Engineer: The target is a SWIM-type domain-containing protein from Lyophyllaceae.

Target sequence: MPSAELLRIADAVIDSVENEELTDELIHKLHSVFPETIVTGALDLIDRENVIKYIIPHSYPQYQVLGSTDIYTVLLDMTISTTPFFCSCPAFAYAVLSSGSHMMCKHVLAARLANKLSLFIARPMTPEDLQAMMVRQFKLHEPAESQAQASE

Starting minibinder sequence: SLKEVVKEKLEEHGYDDLAEKFDELESDDELKKKFGDKADALVFYVAALFDQDPELAIEAIKKIFQ

Predicted starting complex, target first:
Amino acid sequence: MPSAELLRIADAVIDSVENEELTDELIHKLHSVFPETIVTGALDLIDRENVIKYIIPHSYPQYQVLGSTDIYTVLLDMTISTTPFFCSCPAFAYAVLSSGSHMMCKHVLAARLANKLSLFIARPMTPEDLQAMMVRQFKLHEPAESQAQASE
Amino acid sequence: SLKEVVKEKLEEHGYDDLAEKFDELESDDELKKKFGDKADALVFYVAALFDQDPELAIEAIKKIFQ
């Protein structure tokens, strides 16, 4: 389970990104703090332009990260005291929330780095769109056949 | 715990019945079947939305549990 000290170090490395550049020094620092697969996966998502920042006027932005099989919602900078970020992906649920074996999934890391590097695709979103996307996200794996089964 | 924070916010807004749904995610067989491994993610999602806009969060919770 990641310690509070490790989380502070990880945050410091991410926050140290300056001049909107992905330098060899930054990549080396990331590999010193995060598992290799998390760093490689996050950088690949950014390189493929798979991080979308939805801008909601007067509210927190929502991020969507396009995975290989699904689209995942990422929330950053939450003011809730226990966890400042969230992702809808299975790795976040299992490795971050349930087991605590990881500090964050590759999607959260990708969104945080993309935001620091300005390497995201920006799109506008209304608050109603955010609400709809969140409701749909929890029903993403409930096809119409599942609703028919509930009619028994 | 984050679930307790969500429950307290719901109770403060007068939605004690919705707050009880979050306890039932672990005890009610139908809710456990519906949400399964998504229960922790649901709590995080709701907590994040509550911080942004409580009315939108409450509406989303109502739709999710309907």

Analyst: All structures and binding outcomes here are computer predictions, not measurements.

Engineer: What does A48V do in the binder's fourth helix, where Ala48 rests against the target's Met78?

Analyst: Predicted affinity rises, and this variant becomes the template, the design on which further mutations are made. Val48 only grazes the target's Ser59, Tyr60 and Leu130. A little more hydrophobic bulk may help the helix settle, though such light contacts don't fully explain the gain.

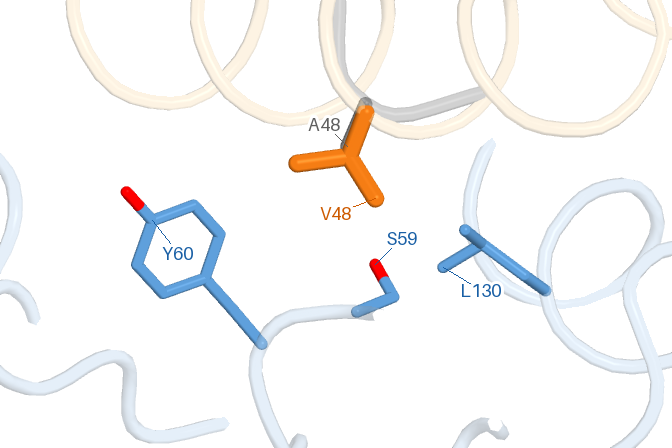
A48V near target Ser59, Tyr60 and Leu130, with the old binder overlaid on the new pose, the old side chain gray, the new one orange and target residues blue. These views use one predicted model apiece and draw its polar contacts as dashes; a bond that most other predictions lack is treated as absent in the text.

Engineer: How about D37N/Y45F/A60K?

Analyst: In the template, loop residue Asp37 contacts target Leu97 and hydrogen-bonds to Ser98. Tyr45, in helix 4, hydrogen-bonds to target Gln62 and meets Leu75, Leu130, Met134 and Phe138. Ala60, in helix 5, skims target Gln131, Met134 and Val135.

The variant ranks worse. It docks differently, with Asn37 brushing target His58 and Tyr60, Phe45 against Phe86, and Lys60 against Leu97. Losing the tyrosine hydroxyl or adding a long charged side chain could be responsible, but the mutations can't be separated.

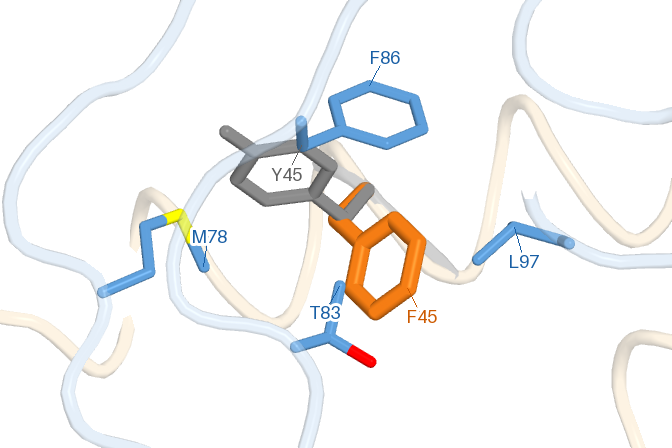
Y45F with target Met78, Thr83, Phe86 and Leu97, the old binder overlaid on the new pose.

Engineer: Leu49 in helix 4 lies against the target's Pro127, Leu130, Gln131 and Met134. What happens with L49F?

Analyst: It is predicted to bind far more weakly, and no reliable bound arrangement emerges. With the neighbors it has in this template, the larger ring may lack room.

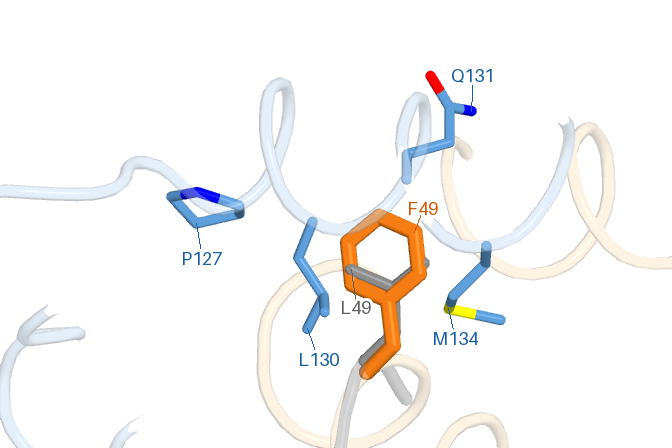
L49F placed on the earlier pose, beside target Pro127, Leu130, Gln131 and Met134.

Engineer: And L49I, replacing the same leucine on the same patch?

Analyst: Predicted affinity falls sharply, again without a dependable pose. Isoleucine matches leucine in size but branches closer to the backbone, which suggests that shape matters here as well as hydrophobicity.

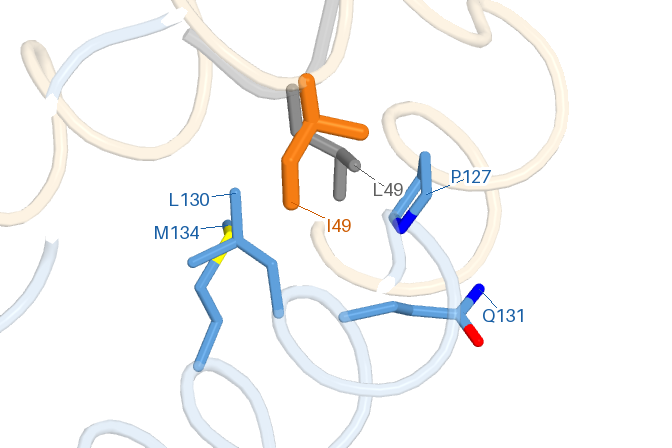
L49I placed on the earlier pose, beside target Pro127, Leu130, Gln131 and Met134.

Engineer: In helix 3, Phe35 contacts the target's Phe138 and Leu140. What does F35Y do?

Analyst: It ranks about the same, so the template keeps Phe35. Tyrosine retains both contacts and adds a hydrogen bond to the backbone of target Phe138, while binder Lys38 loses touch with that residue. The gain and loss may cancel.

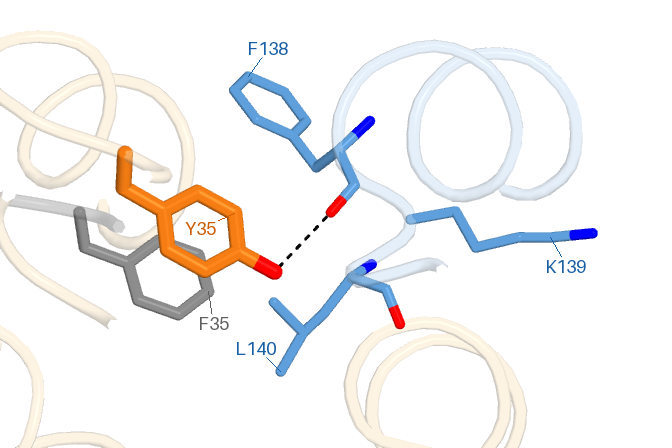
F35Y with target Phe138, Lys139 and Leu140.

Engineer: What about I64F in helix 5?

Analyst: Ile64 sits against target Met134, Val135 and Phe138, and shares a backbone hydrogen bond with Leu140. The variant is expected to be a much weaker binder. Its placement is uncertain, but a rigid ring may fit poorly where the compact isoleucine sits.

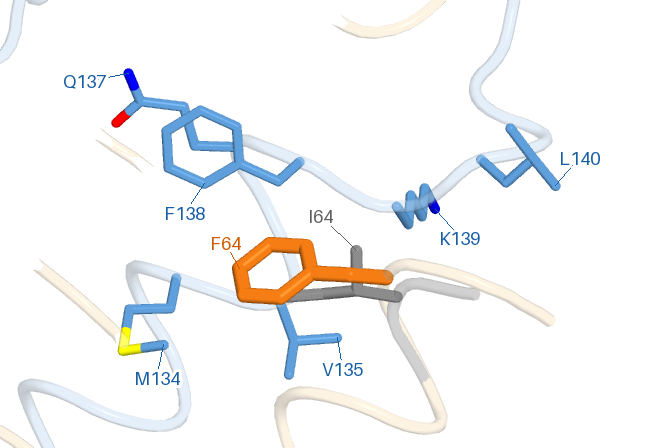
I64F placed on the earlier pose, with target residues including Met134, Val135, Phe138 and Leu140.

Engineer: Ala41 in helix 4 touches the target's Phe86. How does A41L fare?

Analyst: Far worse in the ranking, with no trustworthy docking. Alanine probably lets the helix approach the target closely, whereas leucine would hold the surfaces apart.

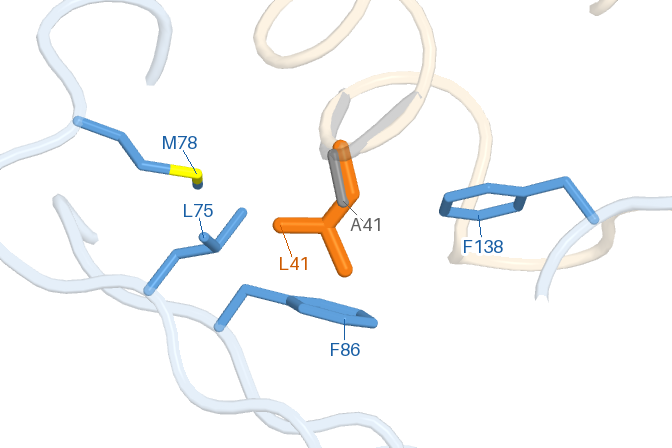
A41L placed on the earlier pose, among target Leu75, Met78, Phe86 and Phe138.

Engineer: Its neighbor Leu42 leans on the target's Phe138. What comes of L42D?

Analyst: There is a large drop in predicted affinity, and the binder finds no convincing position. Aspartate likely removes a hydrophobic contact and puts a charge against an aromatic ring, where shedding water is costly.

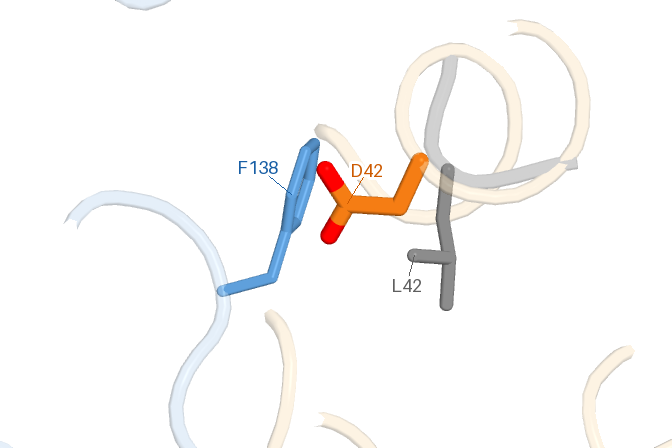
L42D placed on the earlier pose, next to target Phe138.

Engineer: What about E4K/L49I/I64L together?

Analyst: Glu4, in helix 1, has no consistent target contact. Leu49 covers the target patch around Leu130 and Met134, and Ile64 meets Met134, Val135 and Phe138. The combination ranks far worse and yields no reliable complex. L49I is very damaging alone and could account for that, so little can be concluded about the other two mutations.

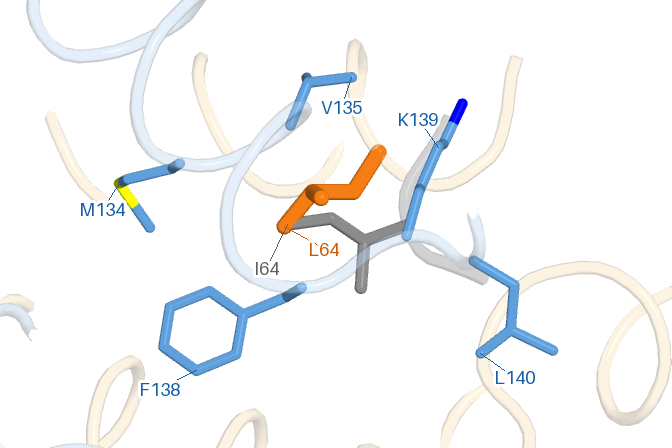
I64L with target Met134, Val135, Phe138, Lys139 and Leu140.

Engineer: Binder Tyr45 hydrogen-bonds to target Gln62 and touches Leu75, Leu130, Met134 and Phe138. What does Y45Q do?

Analyst: The variant is predicted to bind more tightly and becomes the template. Gln45 keeps the contacts with target Met134 and Phe138, reaches Thr73 and hydrogen-bonds to Gln137. Elsewhere, binder Leu2, Asp40 and Ala41 gain contacts with target Ser81, Leu97 and Phe138, respectively, while binder Lys38 loses Phe138 and Ile64 loses Met134. The slimmer, flexible amide seems to let the binder reseat while still finding a polar partner.

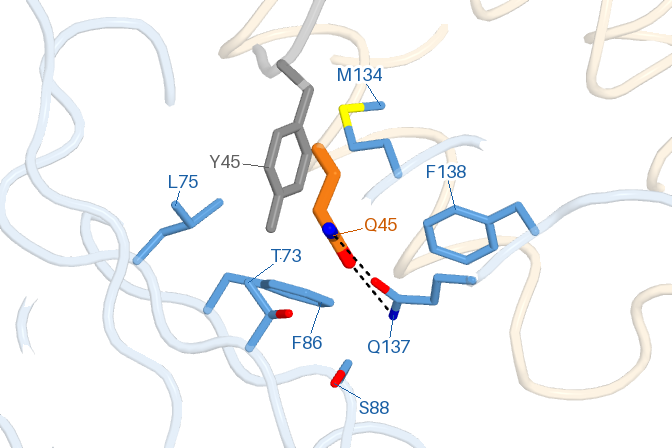
Y45Q with target residues including Thr73, Met134, Gln137 and Phe138.

Engineer: Leu49 now contacts the target's Leu130, Gln131 and Met134. What does L49F do on this template?

Analyst: Predicted affinity rises, and the mutation is carried forward. Phe49 touches the same residues, although binder Gln52 loses its contact with target Pro127. The only sequence difference from the earlier L49F variant is Gln45, one helical turn away. Removing the tyrosine plausibly makes room for a ring at 49, so a mutation's value can depend on its neighbors.

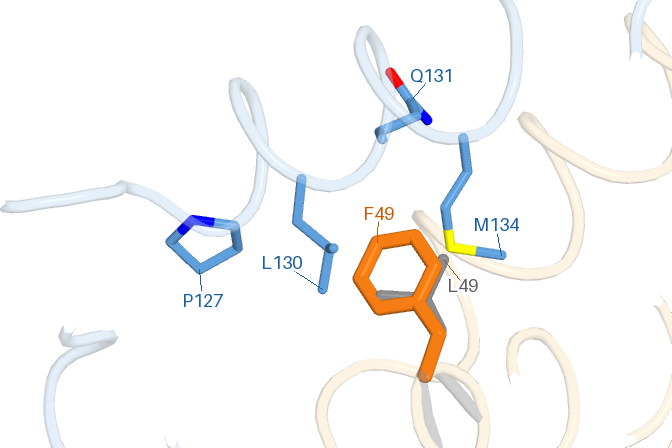
L49F with target Pro127, Leu130, Gln131 and Met134.

Engineer: Lys34 in helix 3 lies along the target's Leu140. How does K34A compare?

Analyst: It is expected to be a weaker binder. Ala34 hardly reaches Leu140, and binder Ala41 and Leu56 lose their packing against target Ser88 and Gln131. A long side chain at this edge may help steady the wider interface.

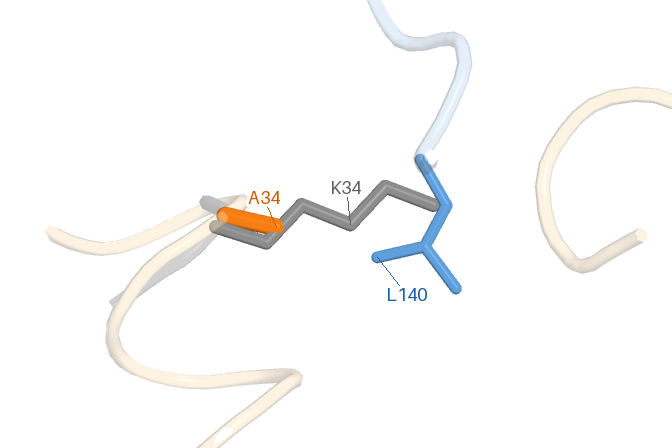
K34A beside target Leu140, the old binder overlaid on the new pose.

Engineer: And K63E, where helix 5's Lys63 rests on the target's Val135?

Analyst: Predicted affinity is essentially unchanged, and Lys63 stays. Glu63 still meets Val135, though binder Leu56 and Glu59 lose their hydrogen bonds to target Gln131. The Val135 contact probably relies on the side chain's carbon stem more than its charge.

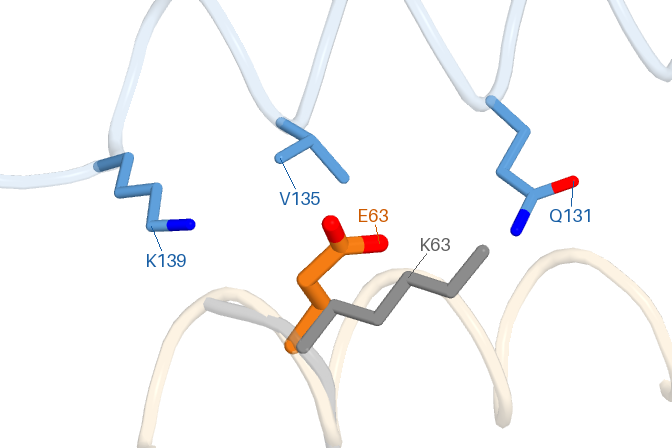
K63E with target Gln131, Val135 and Lys139.

Engineer: What happens with K34R/F44V/V46S?

Analyst: Lys34 contacts target Leu140. In helix 4, Phe44 sits on target Met78 and Phe86, and Val46 just brushes Met134. This variant ranks better and becomes the template.

Arg34 lies near target Lys139, a like charge. Val44 keeps both of the phenylalanine's partners, Ser46 remains marginal, and binder Ile64 regains target Met134. Valine may cover the hydrophobic patch with less crowding, but the contacts offer no clear explanation, and no single mutation can take the credit.

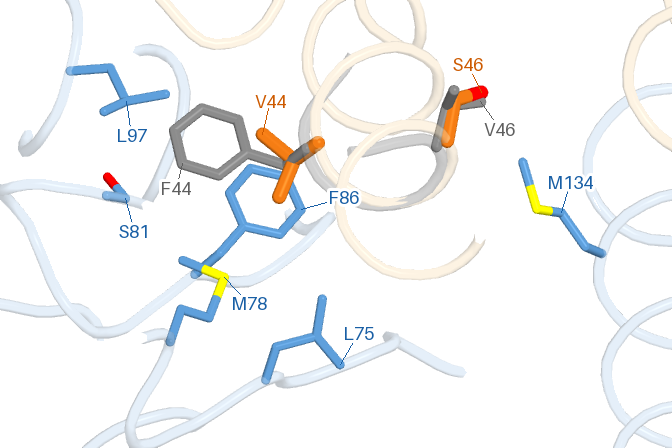
F44V/V46S with target residues including Met78, Phe86 and Met134.

Engineer: How about L2F/Q45H/L56N?

Analyst: Leu2, in helix 1, touches target Ile80 and Ser81. Gln45 meets target Thr73, Met134 and Phe138 and hydrogen-bonds to Gln137. Leu56, in helix 5, covers target Pro127, Glu128 and Gln131. The variant is predicted to bind much more weakly.

Phe2 adds target Met78, His45 hydrogen-bonds to Gln62 instead of Gln137, and Asn56 retains only Gln131. Binder Ala41, Val44 and Glu59 also lose their links to target Ser88, Met78 and Gln131. The switched hydrogen bond and reduced hydrophobic cover are plausible causes, though neither is isolated.

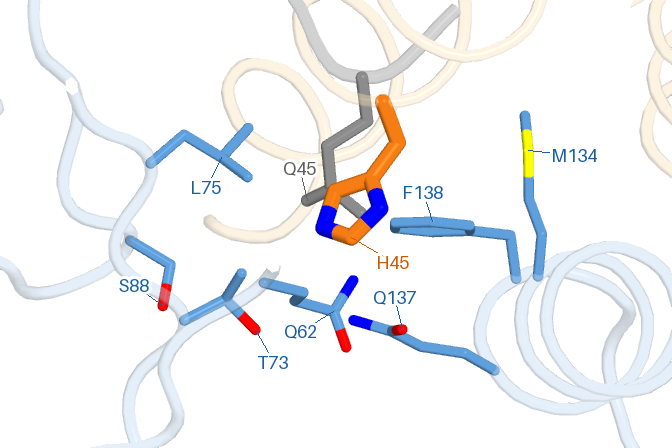
Q45H with target residues including Gln62, Thr73, Met134, Gln137 and Phe138.

Engineer: Binder Val44 sits on the target's Met78 and Phe86. What does V44D do?

Analyst: Predicted affinity falls steeply. Asp44 makes no lasting contact and the binder shifts, separating its Ala41, Gln45 and Val48 from target Ser88, Gln137 and Leu75. This patch accepts phenylalanine or valine, so it appears to need a nonpolar partner more than a particular size.

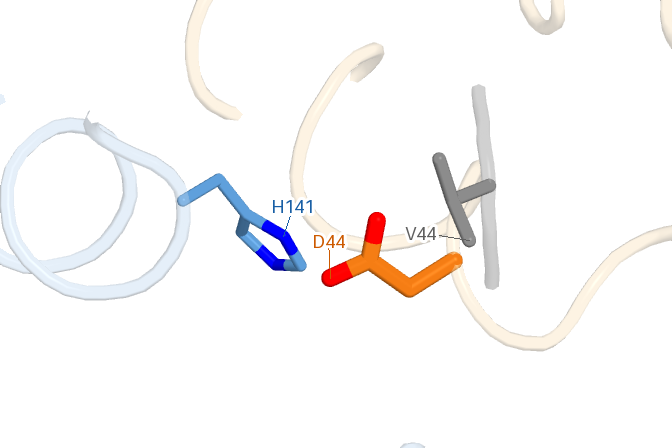
V44D with target His141, the old binder overlaid on the new pose.

Engineer: Gln52 in helix 4 touches the target's Ser59. What about Q52F?

Analyst: The ranking hardly moves, and the template keeps Gln52. Phe52 spreads across target Ile56, His58, Ser59, Pro127 and Leu130, but binder Phe49 and Leu56 lose target Met134 and Glu128. The new packing may simply come at the expense of existing contacts.

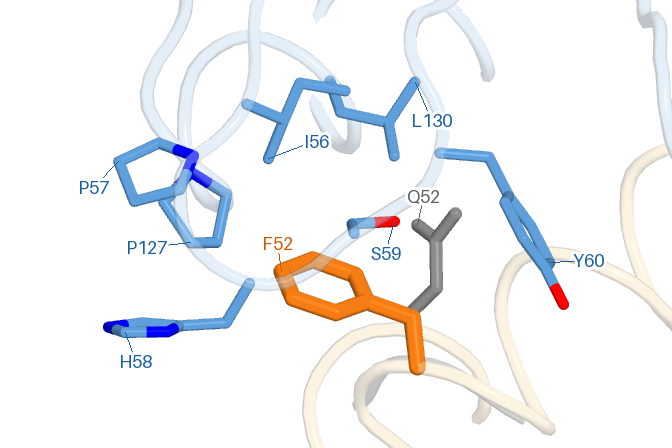
Q52F with target residues including Ile56, His58, Ser59, Pro127 and Leu130.

Engineer: Binder Arg34 is close to the target's positively charged Lys139. What does the reversal R34K do?

Analyst: It is predicted to bind about as tightly, so Arg34 remains. Lys34 makes only a glancing contact with target His141. Either long basic residue seems to serve, which suggests that the earlier gain from K34R/F44V/V46S comes from position 44, 46 or both.

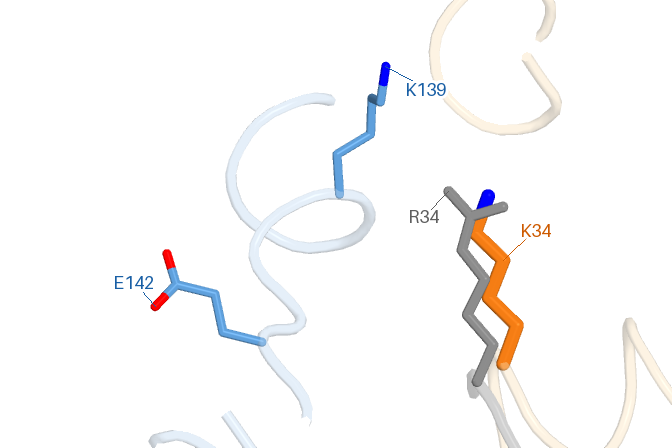
R34K with target Lys139 and Glu142.

Engineer: And Q45Y, given that Gln45 contacts target Thr73, Met134 and Phe138 and hydrogen-bonds to Gln137?

Analyst: That variant ranks far worse. Tyr45 hydrogen-bonds to target Thr73 instead and also touches Leu75, Phe86, Met134, Gln137 and Phe138. Binder Asp37 and Asp51 gain target Tyr94 and Ile80, while binder Ala41 and Leu56 lose Ser88 and Glu128. Despite its broad contacts, the ring may crowd an interface that now holds Phe49, and it gives up the hydrogen bond to Gln137.

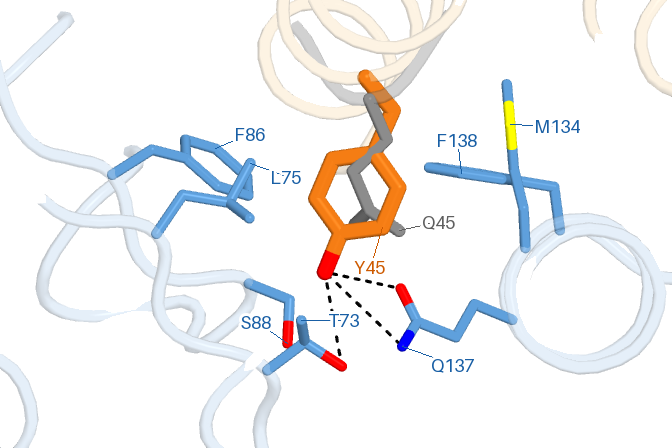
Q45Y with target residues including Thr73, Leu75, Phe86, Met134, Gln137 and Phe138.

Engineer: Which design is best overall?

Analyst: The template carrying K34R/F44V/Y45Q/V46S/A48V/L49F. It ranks far better than the starting design, and its interface is predicted with confidence.

Final sequence: SLKEVVKEKLEEHGYDDLAEKFDELESDDELKKRFGDKADALVVQSAVFFDQDPELAIEAIKKIFQ

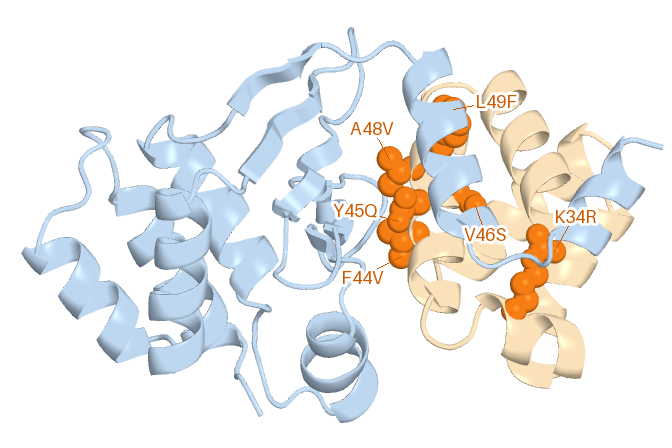
The whole final complex, with the target pale blue, the binder pale orange and the side chains that differ from the start as orange spheres.

Engineer: What does this target want from a binder?

Analyst: The predictions favor a closely fitted, mostly hydrophobic face on helix 4. That means a small Ala41 against target Phe86, Ser88 and Phe138, Leu42 on Phe138, a nonpolar residue such as Val44 on Met78 and Phe86, and Val48 against Tyr60, Leu75 and Met78. Within that face they favor Gln45, which hydrogen-bonds to target Gln137, paired with Phe49 on target Leu130, Gln131 and Met134.

Helix 5 supports this with Leu56 near target Pro127 and Gln131, and Ile64 on Met134, Val135 and Phe138. At the binder's edges, position 34 does better with a long basic side chain than with alanine, while 35, 52 and 63 each tolerate the substitution tried.

The predictions disfavor aspartate at 42 or 44, added bulk at 41 or 64, isoleucine at 49, and tyrosine at 45, especially alongside Phe49. Side chains that fit together appear to matter more than how much of the target each one touches.